# Side-chain swaps in a helical minibinder against a bacterial SLATT domain-containing protein

The starting design was a 63-residue minibinder whose two helices, joined by a short loop, lay against a largely helical bacterial SLATT domain-containing protein.

Target sequence: MEKSLIDKELDELYKEVADGQERGEKVGSWRKIAAYSLKVVAAGGSLIVATGLLEPADQGIGIAVLLAIFADTISSNHKRLIAEVEAGYAFRALRSRVKGEFNREASPLYSAANTENESAVKELEQLKKRAHIALSDGIAEIRSKLEKSDIEALKALSLDQERSGLSGADPNA

Starting binder sequence: SIAIIVLSALLFILIIQLAYVKYSADYSDNPYAKEFAKENMKKLKKIMKILIKILKKQIKKEQ

The two are predicted to dock like this:
């Protein structure tokens, strides 16, 4: 009737995995838009520069720098998007693997556990503890990989600002 | 005109990028993802202000 502590913790871990999978799927819906964004900026930038659609040379240099910064920003967003989609795939795989393994091993025990056989109840608790460890470790690994990808993206953003001169072209100049 | 169409498309893409960055930040519990989103939003907003200024100037010129 009332859920045990391990059952509550497993429910929370499965929810965390499901939320991670859902995030990856929702972020994945932006993939085509992200690809088109890069193409539009590249084509638009080339068209502006090549044809002189915007008039003065002093604006042309500023626009070229602006477009380079914009393209770099979109590229950083795209790399991060891919990392989040891949994390979503990893969450799905984690859930499928752990759930499949648990169900396969727990299936023959349910009849005896329903009659309160102590050996079957203890074996089910061991399987639940194993699933808890697998989910906890898998979540931590996926989050660690995503965090490393986010640190790299942040570092790259800072370096691009230094090289592009956006910090130095800030309003105080 | 072609210039206005291109500038409007760039502004549209920038708005999409802002929406994505905000969406991603709202769903993140990772402090590095949140910091990336903050810096990226600042950068995109600066670009947006410049694009809007250029677009307004171009529209006036073609009127």
């Amino acid at each position: 009737m009332e859920k045990s502590l391990i059952d509550k913790e497993l429910d929370e871990l499965y929810k965390e995995v499901a939320d991670g999978q859902e995030r990856g799927e929702k972020v994945g819906s932006w993939r085509k838009i992200a690809a088109y964004s890069l193409k539009v900026v590249a084509a638009g930038g080339s068209l502006i520069v090549a044809t002189g659609l915007l008039e003065p040379a002093d604006q042309g240099i500023g626009i070229a720098v602006l477009l380079a910064i914009f393209a770099d920003t979109i590229s950083s967003n795209h790399k991060r998007l891919i990392a989040e989609v891949e994390a979503g795939y990893a969450f799905r795989a984690l859930r499928s693997r752990v759930k499949g393994e648990f169900n396969r091993e727990a299936s023959p025990l349910y009849s005896a556990a329903n009659t309160e056989n102590e050996s079957a109840v203890k074996e089910l608790e061991q399987l639940k503890k194993r699933a808890h460890i697998a989910l906890s470790d898998g979540i931590a690994e996926i989050r660690s990989k995503l965090e490393k990808s986010d640190i790299e993206a942040l570092k790259a953003l800072s370096l691009d600002q230094e090289r592009s001169g956006l910090s130095g072209a800030d309003p105080n100049a | 005109s072609i210039a206005i169409i291109v500038l409007s498309a760039l502004l549209f893409i920038l708005i999409i990028q802002l929406a994505y960055v905000k969406y991603s930040a709202d769903y993140s519990d990772n402090p590095y993802a949140k910091e990336f989103a903050k810096e990226n939003m600042k950068k995109l907003k600066k670009i947006m202000k410049i694009l809007i200024k250029i677009l307004k100037k171009q529209i006036k010129k073609e009127q």

Both binder helices covered a hydrophobic stretch of the target that included Val41, Ile48, Leu66 and Phe70. Nearer the loop, the binder met the target's polar Arg23, Asn77, Arg80 and Glu84, along with Leu154 and Leu157. All structures and binding outcomes here were predicted by computation, and none was measured. Each design was compared with the parent sequence, meaning the best one up to that point, and every swap was made in the binder.

## Design 1: F36W + K61Q

In the second helix, Phe36 had rested on target Arg80, Ala153, Leu154 and Leu157, while Lys61 only brushed the target. Predicted binding was improved, and both swaps were carried forward. Trp36 kept the same partners, Gln61 made no lasting contact, and binder Tyr20 gained hydrogen bonds to target Arg80 and Glu84. The larger indole may have filled the site better, although the swaps were not separated.

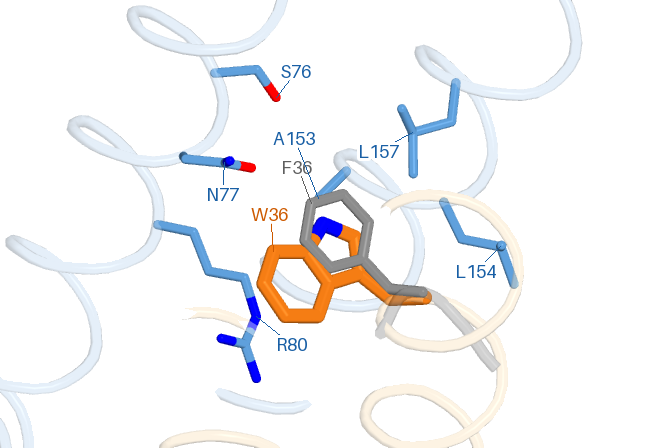
F36W with target Arg80, Ala153, Leu154 and Leu157, showing the old side chain in gray, the new one in orange and target residues in blue. Throughout, dashed lines are the polar contacts of just the one model drawn; some don't hold up in repeat predictions, and the text doesn't count them.

## Design 2: V6T + Q17K + I50S

Val6 had touched target Gly44, Leu47 and Ile48, and Ile50 had touched target Leu66. Gln17, midway along the first helix, lay on target Ile74 and hydrogen-bonded to Asn77. This design was expected to be a much weaker binder. It could not be placed reliably on the target, so no new contacts could be read. Making two hydrophobic contacts polar while adding a charge plausibly removed too much support.

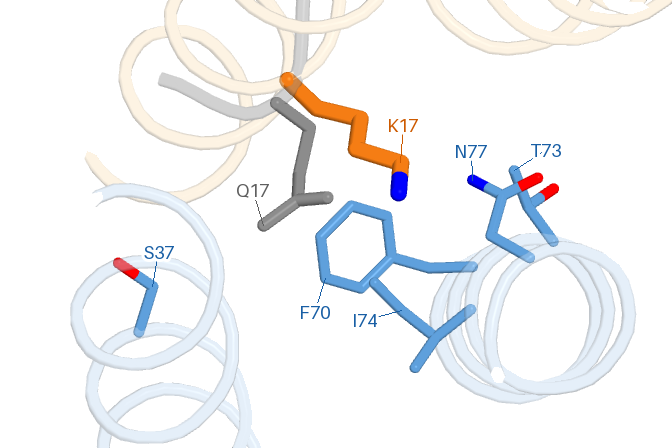
Q17K near target Phe70, Ile74 and Asn77.

## Design 3: S24N + K57A

Ser24, near the end of the first helix, had hydrogen-bonded to target Arg23, Arg80 and Glu84, whereas Lys57 grazed target Gln59. The design came out behind in the prediction. Asn24 kept only the Arg80 bond, Ala57 had no steady partner, and binder Tyr20 lost its bonds to Arg80 and Glu84. The longer amide probably disturbed this polar cluster.

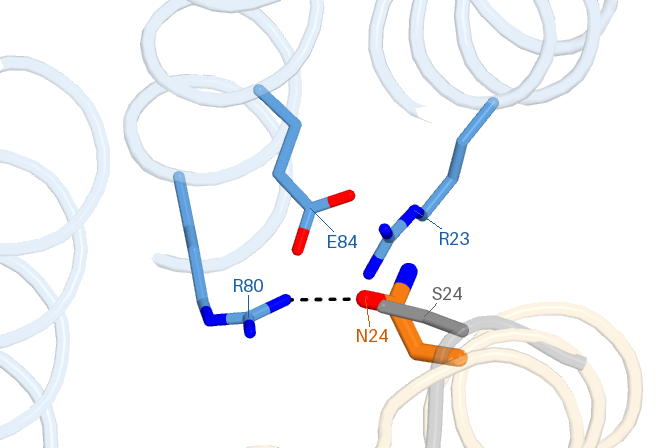
S24N beside target Arg23, Arg80 and Glu84.

## Design 4: V21T + N40Q + I47P

Val21 had skimmed target Asn77, Asn40 had hydrogen-bonded to it, and Ile47 had sat against target Leu66 and Phe70. Predicted binding was reduced. Thr21 gained a bond to Asn77, but Gln40 lost its own, and Pro47 met target Ile69 instead of the former partners. Proline also tends to distort a helix, so the losses likely outweighed the new bond.

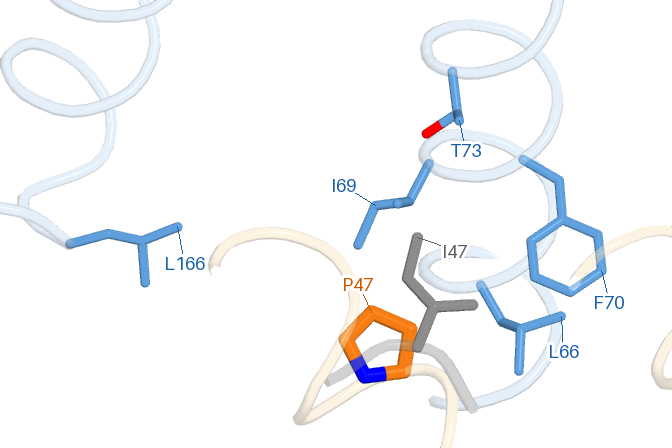
I47P among target Leu66, Ile69 and Phe70.

## Design 5: Q17R + Y23Q

Gln17 had engaged target Ile74 and Asn77, and binder Tyr23 had lain across target Lys26, Val27 and Trp30. The pair was predicted to be very harmful. No dependable binding arrangement emerged, leaving open whether the added charge, the missing ring or both were responsible.

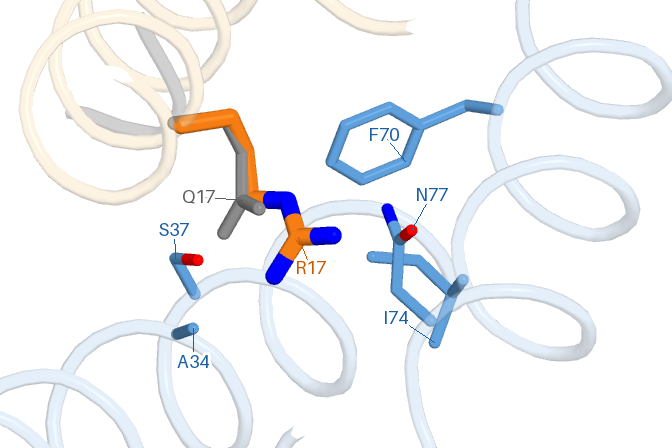
Q17R near target Ser37, Ile74 and Asn77.

## Design 6: I13F + I47W

Ile13 had contacted target Ser37, Val40 and Phe70, and Ile47 had met Leu66 and Phe70 from the other helix. This design fell far behind in the prediction. Phe13 reached target Tyr36 and Trp47 lay on target Ile69, but neither touched Phe70. The rings were perhaps too bulky for the spaces the isoleucines had occupied around it.

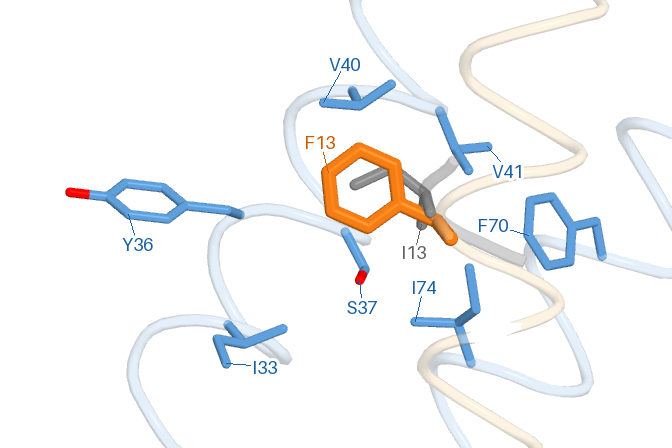
I13F with target Tyr36, Ser37, Val40 and Phe70.

## Design 7: Q17R + A33G + I50V

Gln17 had supplied a hydrogen bond to target Asn77, Ala33 had lightly touched target Arg80 and Asp150, and Ile50 had rested on target Leu66. A much weaker binder was expected. Gly33 and Val50 kept their predecessors' partners, while Arg17 bonded to the backbone of Ile74 instead of to Asn77. Binder Tyr20 also lost its Asn77 contact and Arg80 bond. Together with designs 2 and 5, this suggested that a long cation suited position 17 poorly, though it was never tried alone.

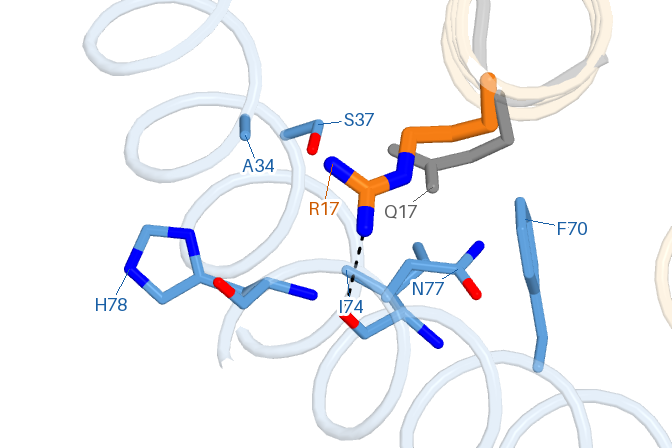
Q17R with target Ile74, Asn77 and His78.

## Design 8: I16L + Y32K + W36F

Ile16 had touched target Ile33, Tyr32 had covered target Glu147 and Ile151, and Trp36 had occupied the site by target Arg80 and Leu154. Predicted binding was sharply reduced. Leu16 and Phe36 retained the same partners, but Lys32 kept only Ile151. Binder Tyr20 lost the bonds to Arg80 and Glu84 that had appeared in design 1, hinting that tryptophan helped to position it.

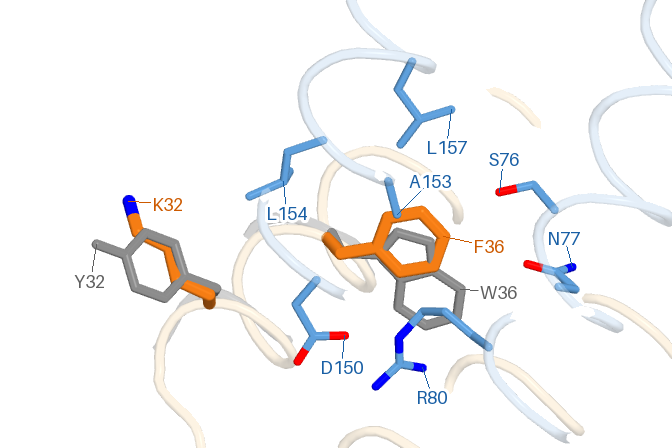
W36F and Y32K near target Arg80, Asp150, Leu154 and Leu157.

## Design 9: L14F + S24K

Leu14 had leaned on target Phe70, and Ser24 had bonded to target Arg23, Arg80 and Glu84. These swaps were predicted to be strongly harmful. The complex was too uncertain to yield contacts. Lysine may have been too long and too positive beside two arginines, and phenylalanine may have crowded Phe70.

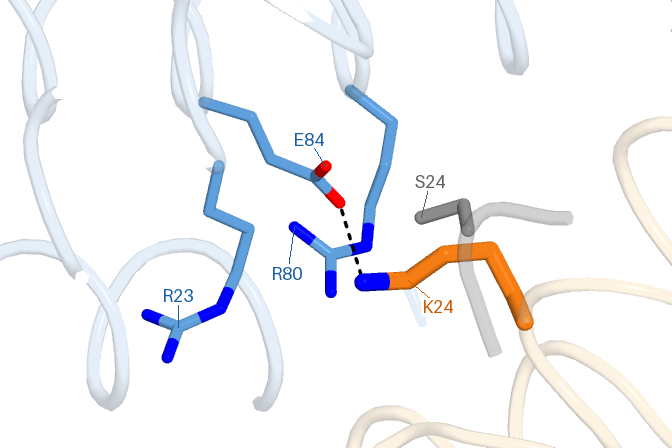
S24K beside target Arg23, Arg80 and Glu84.

## Design 10: W36Y + I47A

Trp36 had lain against target Arg80, Ala153, Leu154 and Leu157, and Ile47 against target Leu66 and Phe70. The prediction put this design well behind the parent sequence. Binder Tyr36 kept the tryptophan's partners and added hydrogen bonds to target Ser76 and Asn77. Ala47, however, touched only target Ile69, and binder Leu10 and Ile13 lost target Leu67 and Phe70, respectively. The added bonds apparently could not offset looser hydrophobic packing.

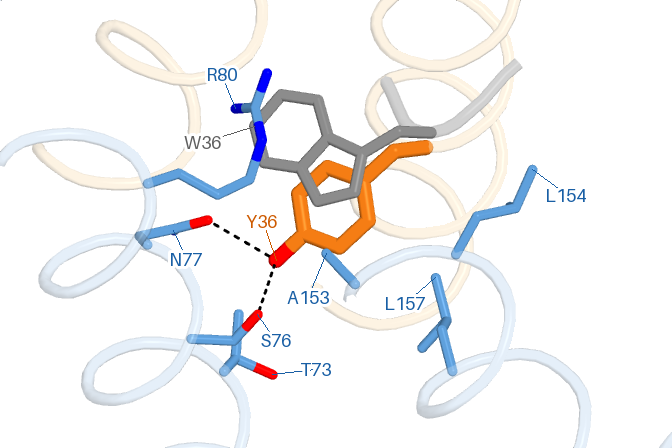
W36Y with target Ser76, Asn77, Arg80 and Leu154.

## Design 11: W36E + E39Q + K57N

Trp36 and Glu39 had shared target Leu154, with the indole also covering Arg80, Ala153 and Leu157, while Lys57 had only brushed target Gln59. Predicted binding was greatly reduced. The binder settled in a different orientation, with Glu36 at target His78 and Lys79 and neither Gln39 nor Asn57 in steady contact. A carboxylate was presumably a poor substitute for a ring on this largely nonpolar patch.

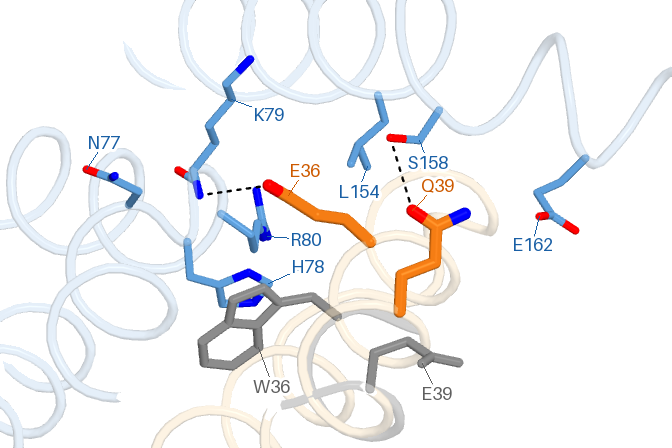
W36E and E39Q with target His78, Lys79, Arg80 and Leu154.

## Design 12: I16S + A19G

One turn apart in the first helix, Ile16 had touched target Ile33 and Ala19 had touched target Trp30. The design was expected to be a stronger binder, and it became the parent sequence. Ser16 and Gly19 made only slight contact, both near Trp30. The contacts did not explain the gain, though smaller residues may have let the helix settle more comfortably there.

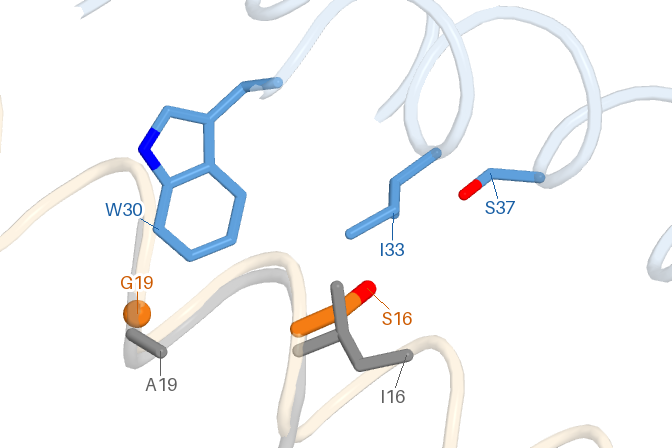
I16S and A19G facing target Trp30, Ile33 and Ser37.

## Design 13: L10F + S28D + L51F

Leu10 had contacted target Val41 and Leu67, Ser28 in the loop had grazed target Arg23, and Leu51 had contacted target Leu66. The three swaps together were predicted to be helpful and were kept. Phe10 extended its reach to target Gly44, Ile48 and Phe70, and Phe51 added Phe70. Asp28 formed salt bridges with target Arg23 and Arg80, despite lying near the like-charged Glu84, while binder Ser24 lost its Glu84 bond. Fuller hydrophobic coverage and charge pairing could each have contributed.

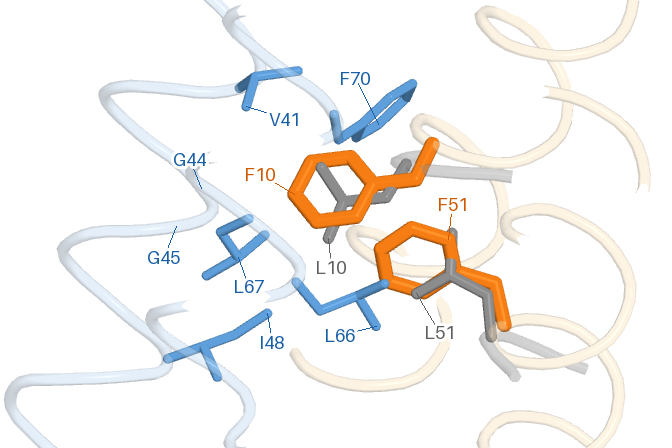
L10F and L51F among target Val41, Ile48, Leu66, Leu67 and Phe70.

## Design 14: Y32A + F51L

Tyr32 had spanned target Glu147, Asp150 and Ile151, and Phe51 had covered target Leu66 and Phe70. In the prediction, this design came out behind. Ala32 no longer reached Glu147, Leu51 had no consistent contact, and binder Phe10 lost target Ile48. Reduced surface coverage was the likely cause, though it could not be assigned to either ring alone.

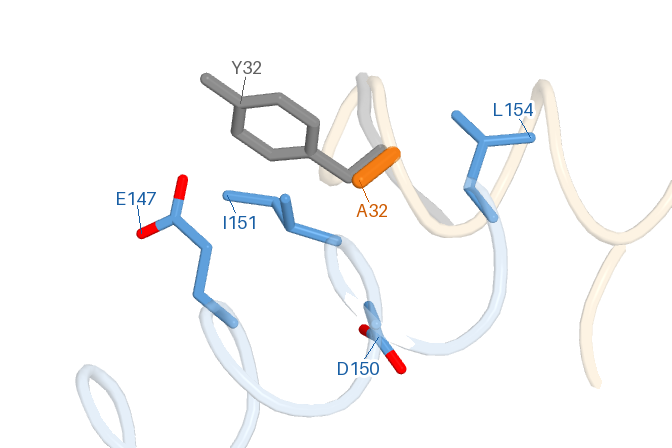
Y32A near target Glu147, Asp150 and Ile151.

## Design 15: I47K + I54T

Ile47 had rested on target Phe70, and binder Ile54 on Leu54 in a target loop. The combination was predicted to be severely harmful. The binder shifted, with Lys47 touching target Ile69 and pairing with Asp72, and Thr54 moving to target Gly62 and Leu66. Binder Val6 lost target Gly44 and Ile48. The salt bridge seemed a poor exchange for the hydrophobic contacts that had held the binder in register.

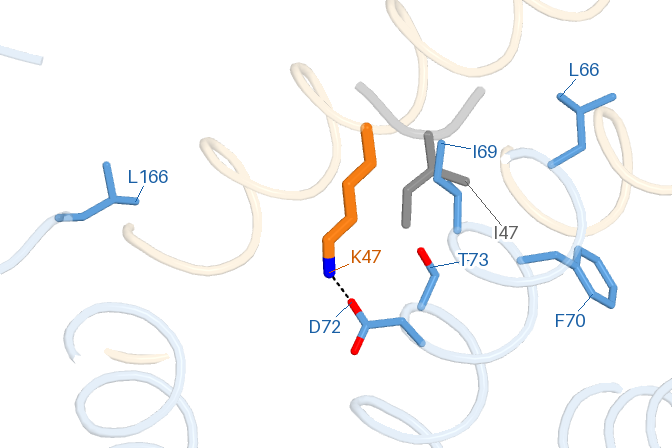
I47K with target Ile69, Phe70 and Asp72.

## Design 16: I13D + S16F

Ile13 had fitted among target Ser37, Val40, Phe70 and Ile74, and Ser16 had made a backbone hydrogen bond with target Trp30. The result was expected to be a far weaker binder. Asp13 bonded to Ser37 but lost Ile74, Phe16 lay on target Ile33, and binder Ile47 lost Phe70. Placing a charge in mostly nonpolar surroundings was probably costly, and renewed bulk at position 16 may have added to the penalty.

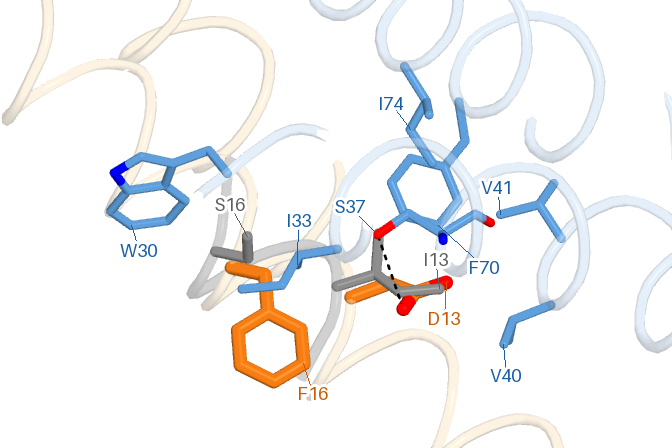
I13D and S16F with target Trp30, Ile33, Ser37, Phe70 and Ile74.

## Final design and target preferences

Design 13 was the best overall, carrying L10F + I16S + A19G + S28D + F36W + L51F + K61Q. Its interface was modelled with confidence, and its predicted binding was greatly improved over the start.

Final binder sequence: SIAIIVLSAFLFILISQLGYVKYSADYDDNPYAKEWAKENMKKLKKIMKIFIKILKKQIKQEQ

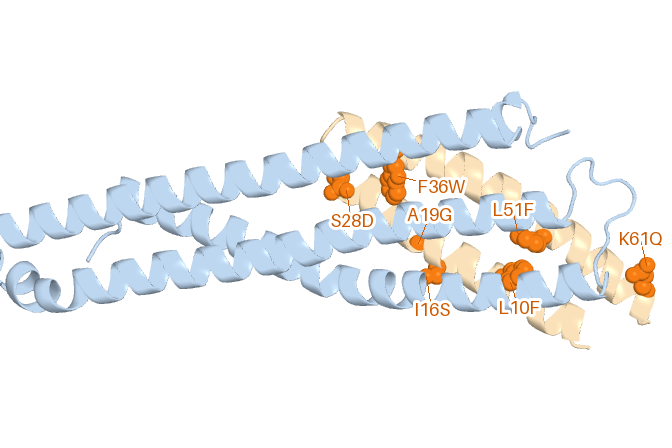
The final complex, with the target in pale blue, the binder in pale orange and side chains that differ from the start as orange spheres.

Because swaps always came in groups, the preferences at single positions remained inferences. The predictions favored close hydrophobic packing around target Phe70, with phenylalanine at binder positions 10 and 51, isoleucine at 13 and 47, and leucine at 14, flanked by nonpolar Val6, Ile50 and Ile54. They also favored binder Trp36 against target Arg80 and Leu154, Tyr32 over target Ile151, and small residues at 16 and 19 opposite target Trp30.

At the polar end, the favored binder offered neutral amides, Gln17 and Asn40, to target Asn77. Its Tyr20, compact Ser24 and acidic Asp28 gathered around target Arg80. The predictions argued against long cations at 17 or 24, charges at 13, 36 or 47, large rings at 13 or 47, and alanine or proline at 47. New hydrogen bonds and salt bridges did not rescue designs that gave up packing on target Phe70.